Scientist: The target is UPF0235 protein CFU_3872 from Burkholderiales: MNQNAGVAWCSDIAGGVRLALQVTPNAKKSQIVGPLENVLKLRLQAQPIEGKANEALVRYLAELLDVPRSQVVITHGLANRRKIVEALGPSLKAEAVMRSLLALAQ

The starting minibinder is: DEEEDEEIERRYAGLFKSERSRELFRRGLRVRRKVKNAFVAAAEALRERIEAAGGSEEAKESLELAEFRFSQAQGYFLLALIRFAAAQ

The two are predicted to dock like this:
């Protein structure tokens, strides 16, 4: 139940989940768009400036996953629209996170 | 706070192989909390001084960036601590 599945954008890690994302800033509101290939696409209500977009992403995901912001870490792609985020929380399981985020997709 | 640390430790207990691993994790959490408390206090003190001096936009932006980077460092530290304790 992992990288061999048809959807590889969310996987379990020790202590939480890893998310592969494609982020589009400059949106009127933050929202989950949906899966595309190996990423989950989302729009962010944030200026298209690296620091502001990254801060908005962390804040948004922390809210959606109900974990403190200091437990949502951008581990790759700080200057790239494609990012890897690791969200830490012992209750976070990839299958449940995927269901929860896909339920919010437009 | 100390109650949040206890919940984190409890919820991660299944990843630890020994009481030594659990103790190492607890100590790391205590240090992480102390560092967080010190940073938060310093950031609030600086924010008040910035406002009292006229609210420089450049100073505000620098502080906001520092707060974000600190939050990320807190996350990286916790990730490292979890991986270290789980490997023991």
């Amino acid at each position: 139940m992992n990288q061999n599945a048809g959807v590889a954008w969310c996987s379990d890690i020790a202590g939480g989940v890893r998310l592969a994302l494609q982020v589009t800033p400059n949106a009127k509101k933050s929202q989950i768009v949906g899966p595309l290939e190996n990423v989950l696409k989302l729009r962010l209500q944030a200026q298209p400036i690296e620091g502001k977009a990254n801060e908005a992403l962390v804040r948004y995901l922390a809210e959606l996953l109900d974990v403190p912001r200091s437990q949502v870490v951008i581990t790759h792609g700080l200057a790239n629209r494609r990012k890897i985020v690791e969200a830490l929380g012992p209750s976070l399981k990839a299958e449940a996170v995927m269901r929860s985020l896909l339920a919010l997709a437009q | 706070d100390e109650e949040e640390d206890e919940e984190i430790e409890r919820r991660y207990a299944g990843l630890f192989k020994s009481e030594r691993s659990r103790e190492l994790f607890r100590r790391g959490l205590r240090v992480r909390r102390k560092v967080k408390n010190a940073f938060v206090a310093a950031a609030e003190a600086l924010r008040e001084r910035i406002e009292a001096a006229g609210g420089s936009e450049e100073a505000k932006e620098s502080l906001e960036l520092a707060e974000f980077r600190f939050s990320q460092a807190q996350g990286y530290f916790l990730l490292a601590l979890i991986r270290f304790a789980a490997a023991q």

All structures and outcomes here are computed predictions, not experimental measurements.

Does mutating the binder with Tyr12→Lys + Leu79→Trp weaken its predicted binding?

Colleague: Yes, it is predicted to bind far more weakly. In the starting binder, Tyr12 on helix 1 hydrogen-bonds to the backbone of target Gly15 and Gly89, while Leu79 on helix 3 rests on target Leu88. The candidate cannot be placed reliably, so lost hydrogen bonds and an oversized tryptophan are only possible explanations.

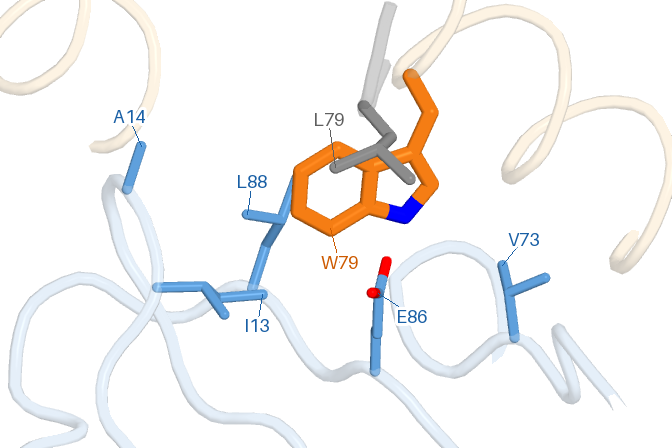
Binder Leu79→Trp, with the old side chain gray, the new one orange, and target Ile13, Ala14, Val73, Glu86 and Leu88 blue. In every panel, a dashed line is a polar contact in that particular model; the description keeps to bonds found in a majority of the models.

Scientist: Does Arg11→Ile + Phe68→Asn improve recognition of the target?

Colleague: No, predicted recognition is far worse, so the starting design stays. Binder Arg11 lies against target Pro90 and hydrogen-bonds to Ser91, while binder Phe68 covers Asn54, Glu55 and Val58 on a target helix. Losing that ring may be costly, but there is no dependable pose, and neither mutation can be singled out.

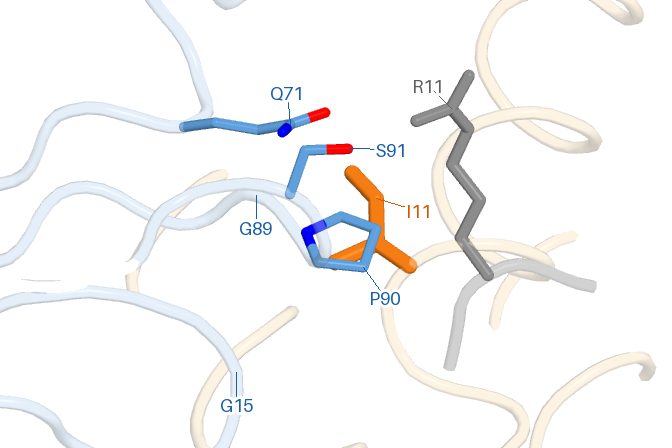
Arg11→Ile laid onto the earlier design's pose, near target Gly89, Pro90 and Ser91.

Scientist: Can you tell me whether Ile8→Leu + Arg11→Glu improves affinity?

Colleague: Yes, predicted affinity improves greatly, and this becomes the best design so far. On binder helix 1, Leu8 only grazes target Gln71, as isoleucine does. Glu11 still meets target Pro90 but gives up the bond to Ser91, and binder Arg32 loses its bond to the backbone of target Ser70. These contacts do not explain the gain.

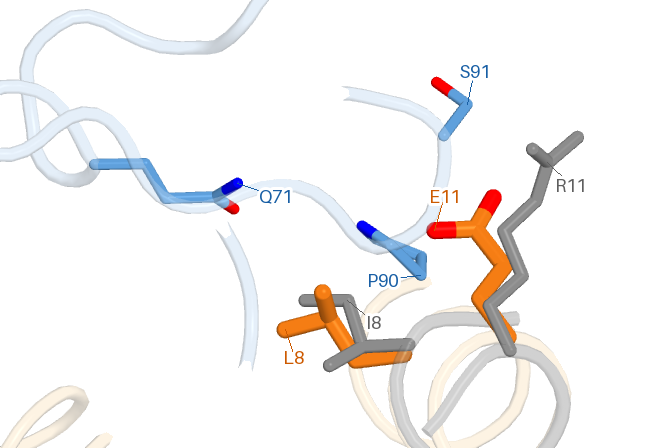
Ile8→Leu + Arg11→Glu with target Gln71, Pro90 and Ser91.

Scientist: Should Tyr76→Arg be considered a downgrade from that design?

Colleague: No, it is a predicted upgrade and is carried forward. On binder helix 3, arginine keeps tyrosine's contact with target Val73 and its hydrogen bond to the Ile74 backbone, though it leaves Thr75. Binder Leu79 now also reaches target Val73 and Glu86, and binder Arg83 no longer sits near target Arg18. Better neighbouring packing and less repulsion may account for the gain.

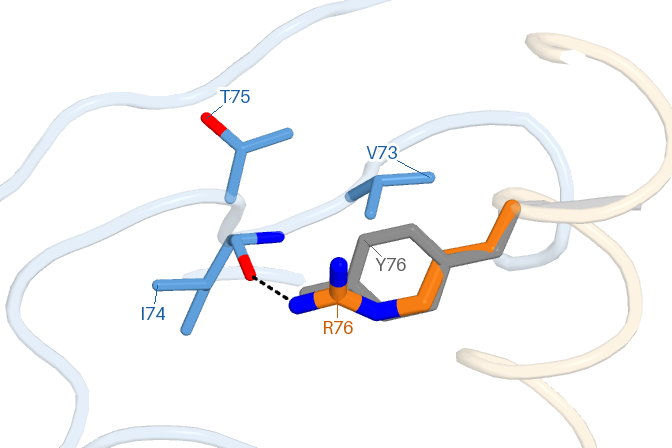
Tyr76→Arg beside target Val73, Ile74 and Thr75.

Scientist: Could Ser71→Ile give the binder a tighter hold?

Colleague: No, the modelled hold stays similar, and serine remains. Isoleucine settles against target loop residues Arg69 and Ser70, which serine only brushes. Perhaps such a polar patch offers a hydrophobic side chain little reward.

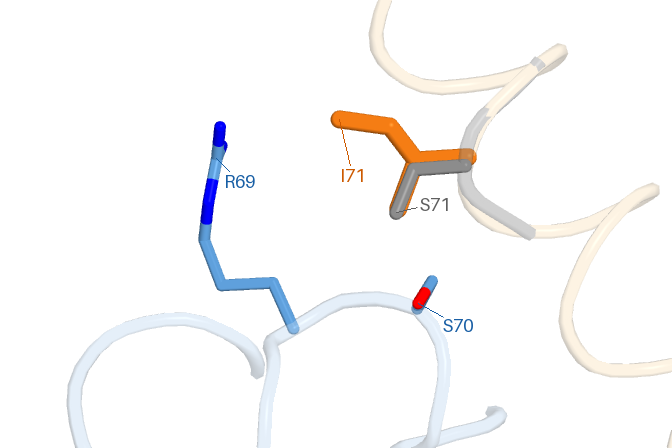
Ser71→Ile beside target Arg69 and Ser70.

Scientist: Would one expect Tyr12→Phe to bind less well than the best design so far?

Colleague: No, comparable binding is expected, and tyrosine stays. Removing the hydroxyl removes the bonds to target Gly15 and Gly89, but the ring still lies on both and on Pro90, and adds Leu88. Binder Gly75 also loses its backbone bond to target Ser70, and binder Leu78 its contact with target Gln71. The ring's packing seems to matter more than the hydroxyl.

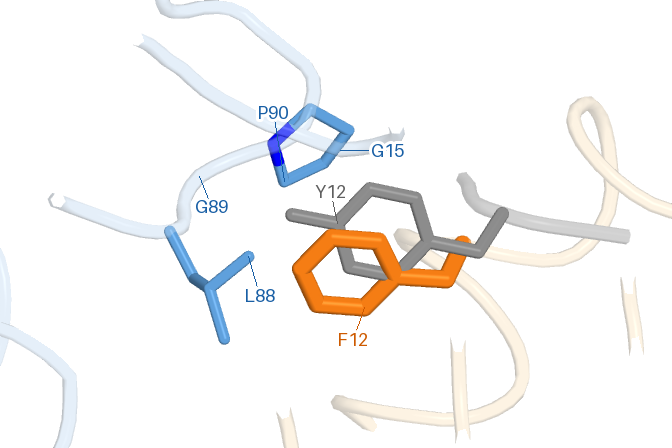
Tyr12→Phe among target Gly15, Leu88, Gly89 and Pro90.

Scientist: I wonder whether Arg76→Ile makes this a weaker binder.

Colleague: Yes, it is predicted to be weaker, so arginine stays. Isoleucine still touches target Val73, but its side chain cannot hydrogen-bond to the Ile74 backbone as both tyrosine and arginine do. That loss probably contributes, as may binder Arg83 again lying near the like charge of target Arg18.

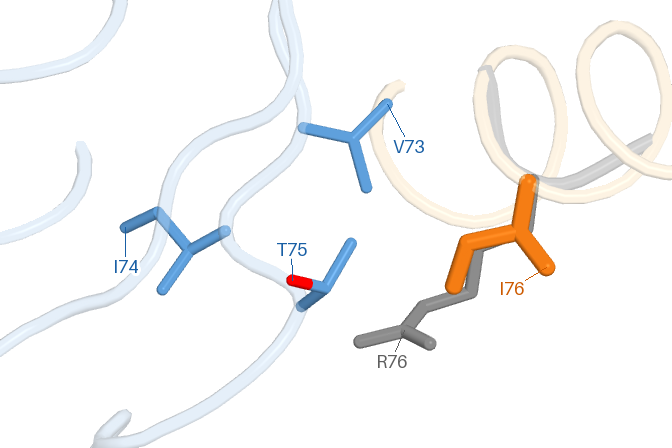
Arg76→Ile beside target Val73, Ile74 and Thr75.

Scientist: Does Arg32→Tyr + Ile82→Met confer better recognition?

Colleague: No, computed recognition worsens, and neither is kept. On binder helix 2, Tyr32 hydrogen-bonds to target Ser70, which arginine only skims here. Binder Met82 adds target Gly15 to isoleucine's contacts with Ala14 and Leu88. However, binder Gly75 loses its bond to target Ser70, and binder Arg76 leaves target Val73, suggesting that the local gains disturb the seating of helix 3.

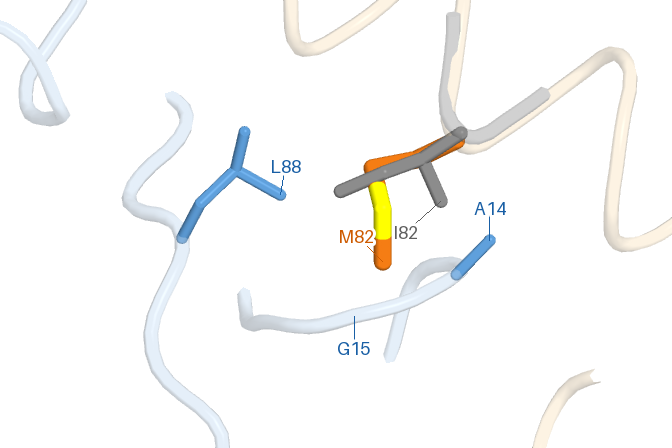
Ile82→Met near target Ala14, Gly15 and Leu88.

Scientist: Could you tell me whether Phe68→His improves affinity?

Colleague: No, predicted affinity is steady, and phenylalanine is retained. Histidine covers the same target residues, Asn54, Glu55 and Val58. A flat ring, even a more polar one, appears sufficient for this partly polar helix surface.

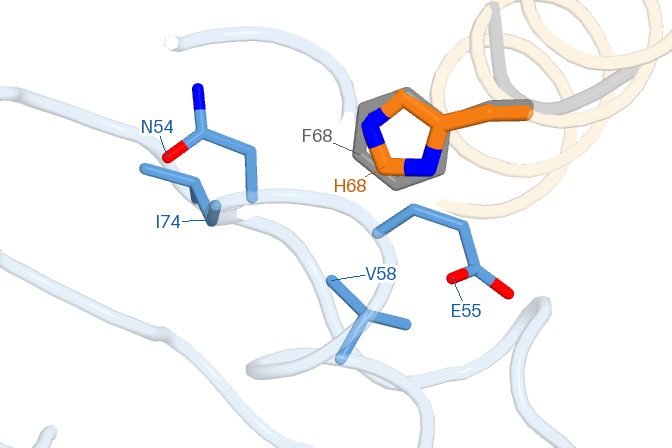
Phe68→His with target Asn54, Glu55, Val58 and Ile74.

Scientist: Should we regard Leu8→Asp + Gly75→Ile as a downgrade?

Colleague: Yes, a large predicted downgrade, and both are dropped. Binder Asp8 loses leucine's light touch on target Gln71. Binder Ile75 presses on target Ser70, Val73 and Leu88 but lacks glycine's backbone-to-backbone bond with Ser70, and binder Tyr12 loses its bonds to target Gly15 and Gly89. Added bulk may wedge the chains apart, or aspartate may unsettle helix 1; the pair cannot tell us which.

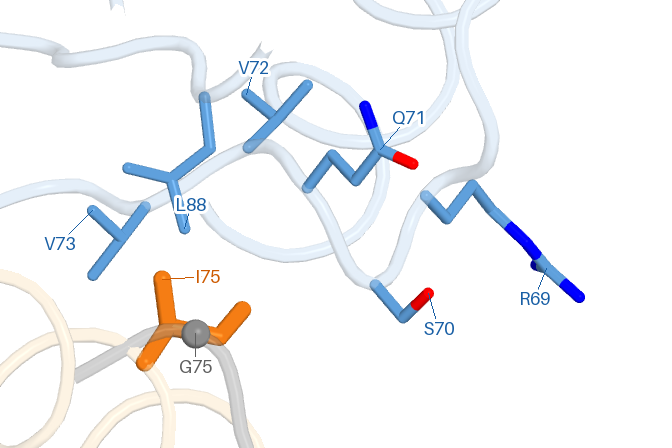
Gly75→Ile beside target Arg69 through Val73 and Leu88.

Scientist: Could Glu61→Gln tighten the hold?

Colleague: No, the predicted hold is much the same, so glutamate stays. Binder Glu61 forms a salt bridge with target Lys52, whereas neutral glutamine makes no lasting contact, and binder Arg83 comes near target Arg18. The bridge apparently adds little, as is common when water competes for charges.

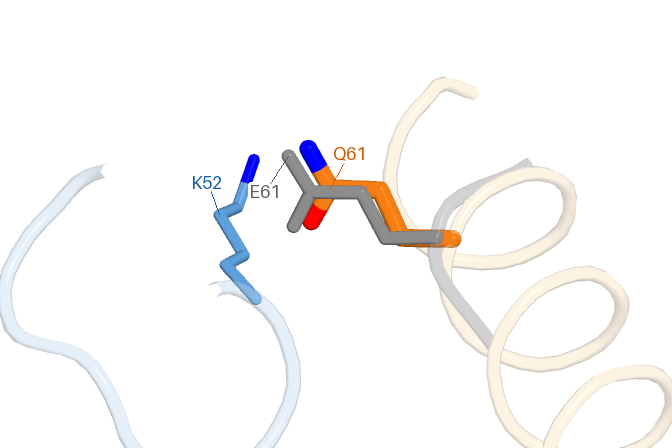
Glu61→Gln with target Lys52.

Scientist: Would one anticipate weaker binding from Ile82→Val + Ala86→Leu?

Colleague: No, similar binding is predicted, and neither is adopted. Near the end of binder helix 3, the shorter Val82 only skims target Ala14 and Gly15, where isoleucine sits against Ala14 and Leu88. Binder Leu86 just reaches target Ala14, while alanine has no regular partner. Either this end tolerates looser packing or the mutations offset each other.

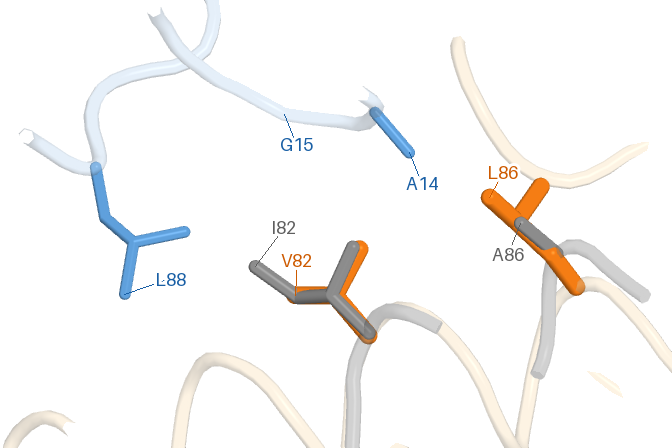
Ile82→Val + Ala86→Leu near target Ala14, Gly15 and Leu88.

Scientist: Does Phe68→Glu + Ser71→Ile make for a weaker binder?

Colleague: Yes, weaker in the predictions, so it is set aside. Binder Glu68 gains a salt bridge with target Arg69, but loses the ring's contacts with Asn54 and Val58 and puts negative charge beside Glu55. Binder Ile71 again lies on target Arg69 and Ser70. Since Ser71→Ile alone changes little, glutamate is the likely cause, with lost packing and repulsion outweighing the bridge.

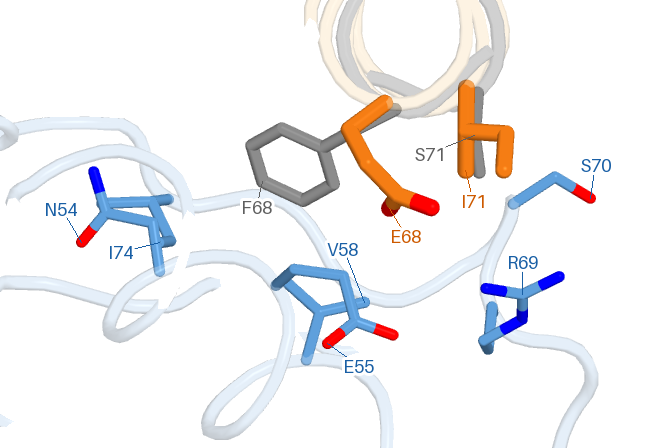
Phe68→Glu + Ser71→Ile with target Asn54, Glu55, Val58, Arg69 and Ser70.

Scientist: Is the target recognised better with Phe68→Gln + Arg76→Trp?

Colleague: No, modelled recognition worsens, and neither carries forward. Binder Gln68 keeps only target Glu55 among the ring's partners. Binder Trp76 covers target Val73 and Thr75 but lacks the bond to Ile74, and binder Leu79 loses target Val73 and Glu86. Either mutation could be responsible.

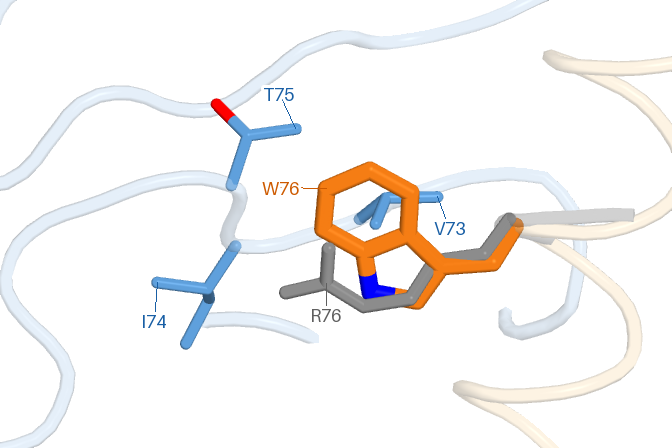
Arg76→Trp beside target Val73, Ile74 and Thr75.

Scientist: Can you say whether Glu11→Ala + Gly14→Pro improves affinity?

Colleague: Yes, predicted affinity improves, making this the best design so far. Binder Ala11 rests on target Pro90 as glutamate does, and binder position 14 has no consistent target contact with either residue. The contacts leave the gain unexplained. Proline might restrict a flexible backbone, or alanine might favor the helix, but neither is tested alone.

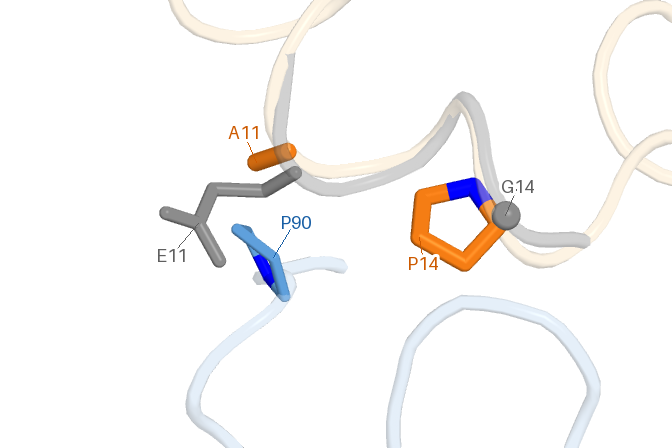
Glu11→Ala + Gly14→Pro with target Pro90.

Scientist: Could Ser71→Val + Leu79→Phe give a tighter hold?

Colleague: No, the predicted hold is far looser, and both are rejected. Binder Val71 leans on target Arg69 and Ser70 more than serine does. Binder Phe79 adds target Ile13 to leucine's contacts with Val73, Glu86 and Leu88, but binder Ile82 loses target Ala14. With isoleucine tolerated at 71, crowding by the ring is a plausible explanation, though it is not isolated.

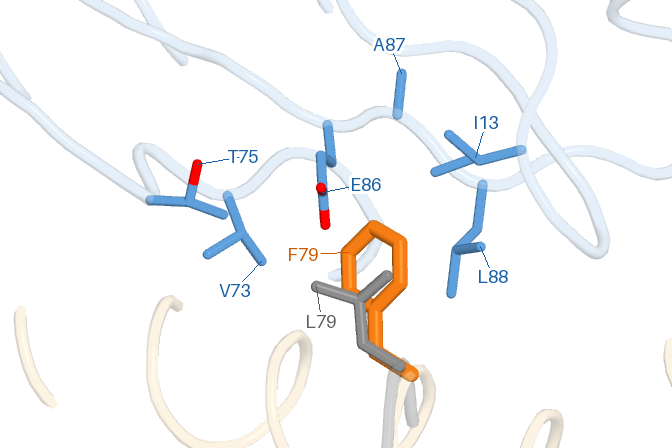
Leu79→Phe among target Ile13, Val73, Glu86 and Leu88.

Scientist: Which design is best overall?

Colleague: The one carrying Ile8→Leu + Arg11→Ala + Gly14→Pro + Tyr76→Arg, predicted to bind far better than the start, with a confidently modelled interface. Its sequence is: DEEEDEELERAYAPLFKSERSRELFRRGLRVRRKVKNAFVAAAEALRERIEAAGGSEEAKESLELAEFRFSQAQGRFLLALIRFAAAQ

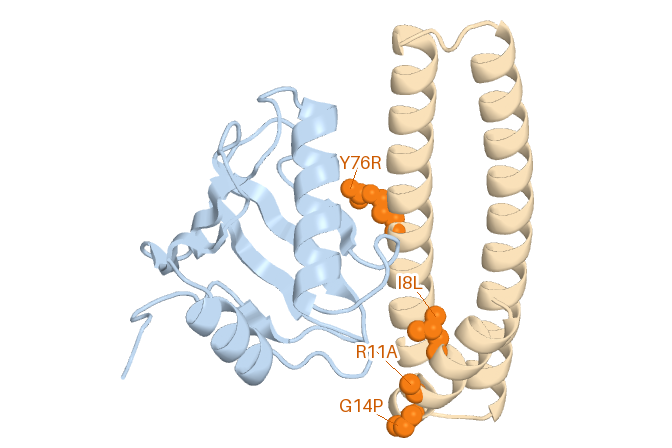
The final complex, with the target pale blue, the binder pale orange and side chains that differ from the start as orange spheres.

Scientist: What does this target want from a binder?

Colleague: The predictions favor binder helix 3 lying close along the target stretch from Ser70 to Ile74. Small Gly75 allows a backbone bond to target Ser70, Gln72 bonds to the backbone of target Val72 and Ile74, and position 76 fares best with arginine, a long hydrogen-bond donor. Aliphatic binder residues Leu78, Leu79 and Ile82 surround target Leu88. On either side, the predictions favor rings: phenylalanine or histidine at binder 68 against the target helix, and tyrosine or phenylalanine at binder 12 against the target loops. Alanine suffices at binder 11, beside target Pro90.

They argue against losing the hydrogen bond at binder 76 and, from paired mutations only, against bulk at 75, aromatics at 79 or removing the ring at 68. Extra contact at 71 and the salt bridge at 61 make little predicted difference, so preserving the close fit of helix 3 seems worth more than adding contacts.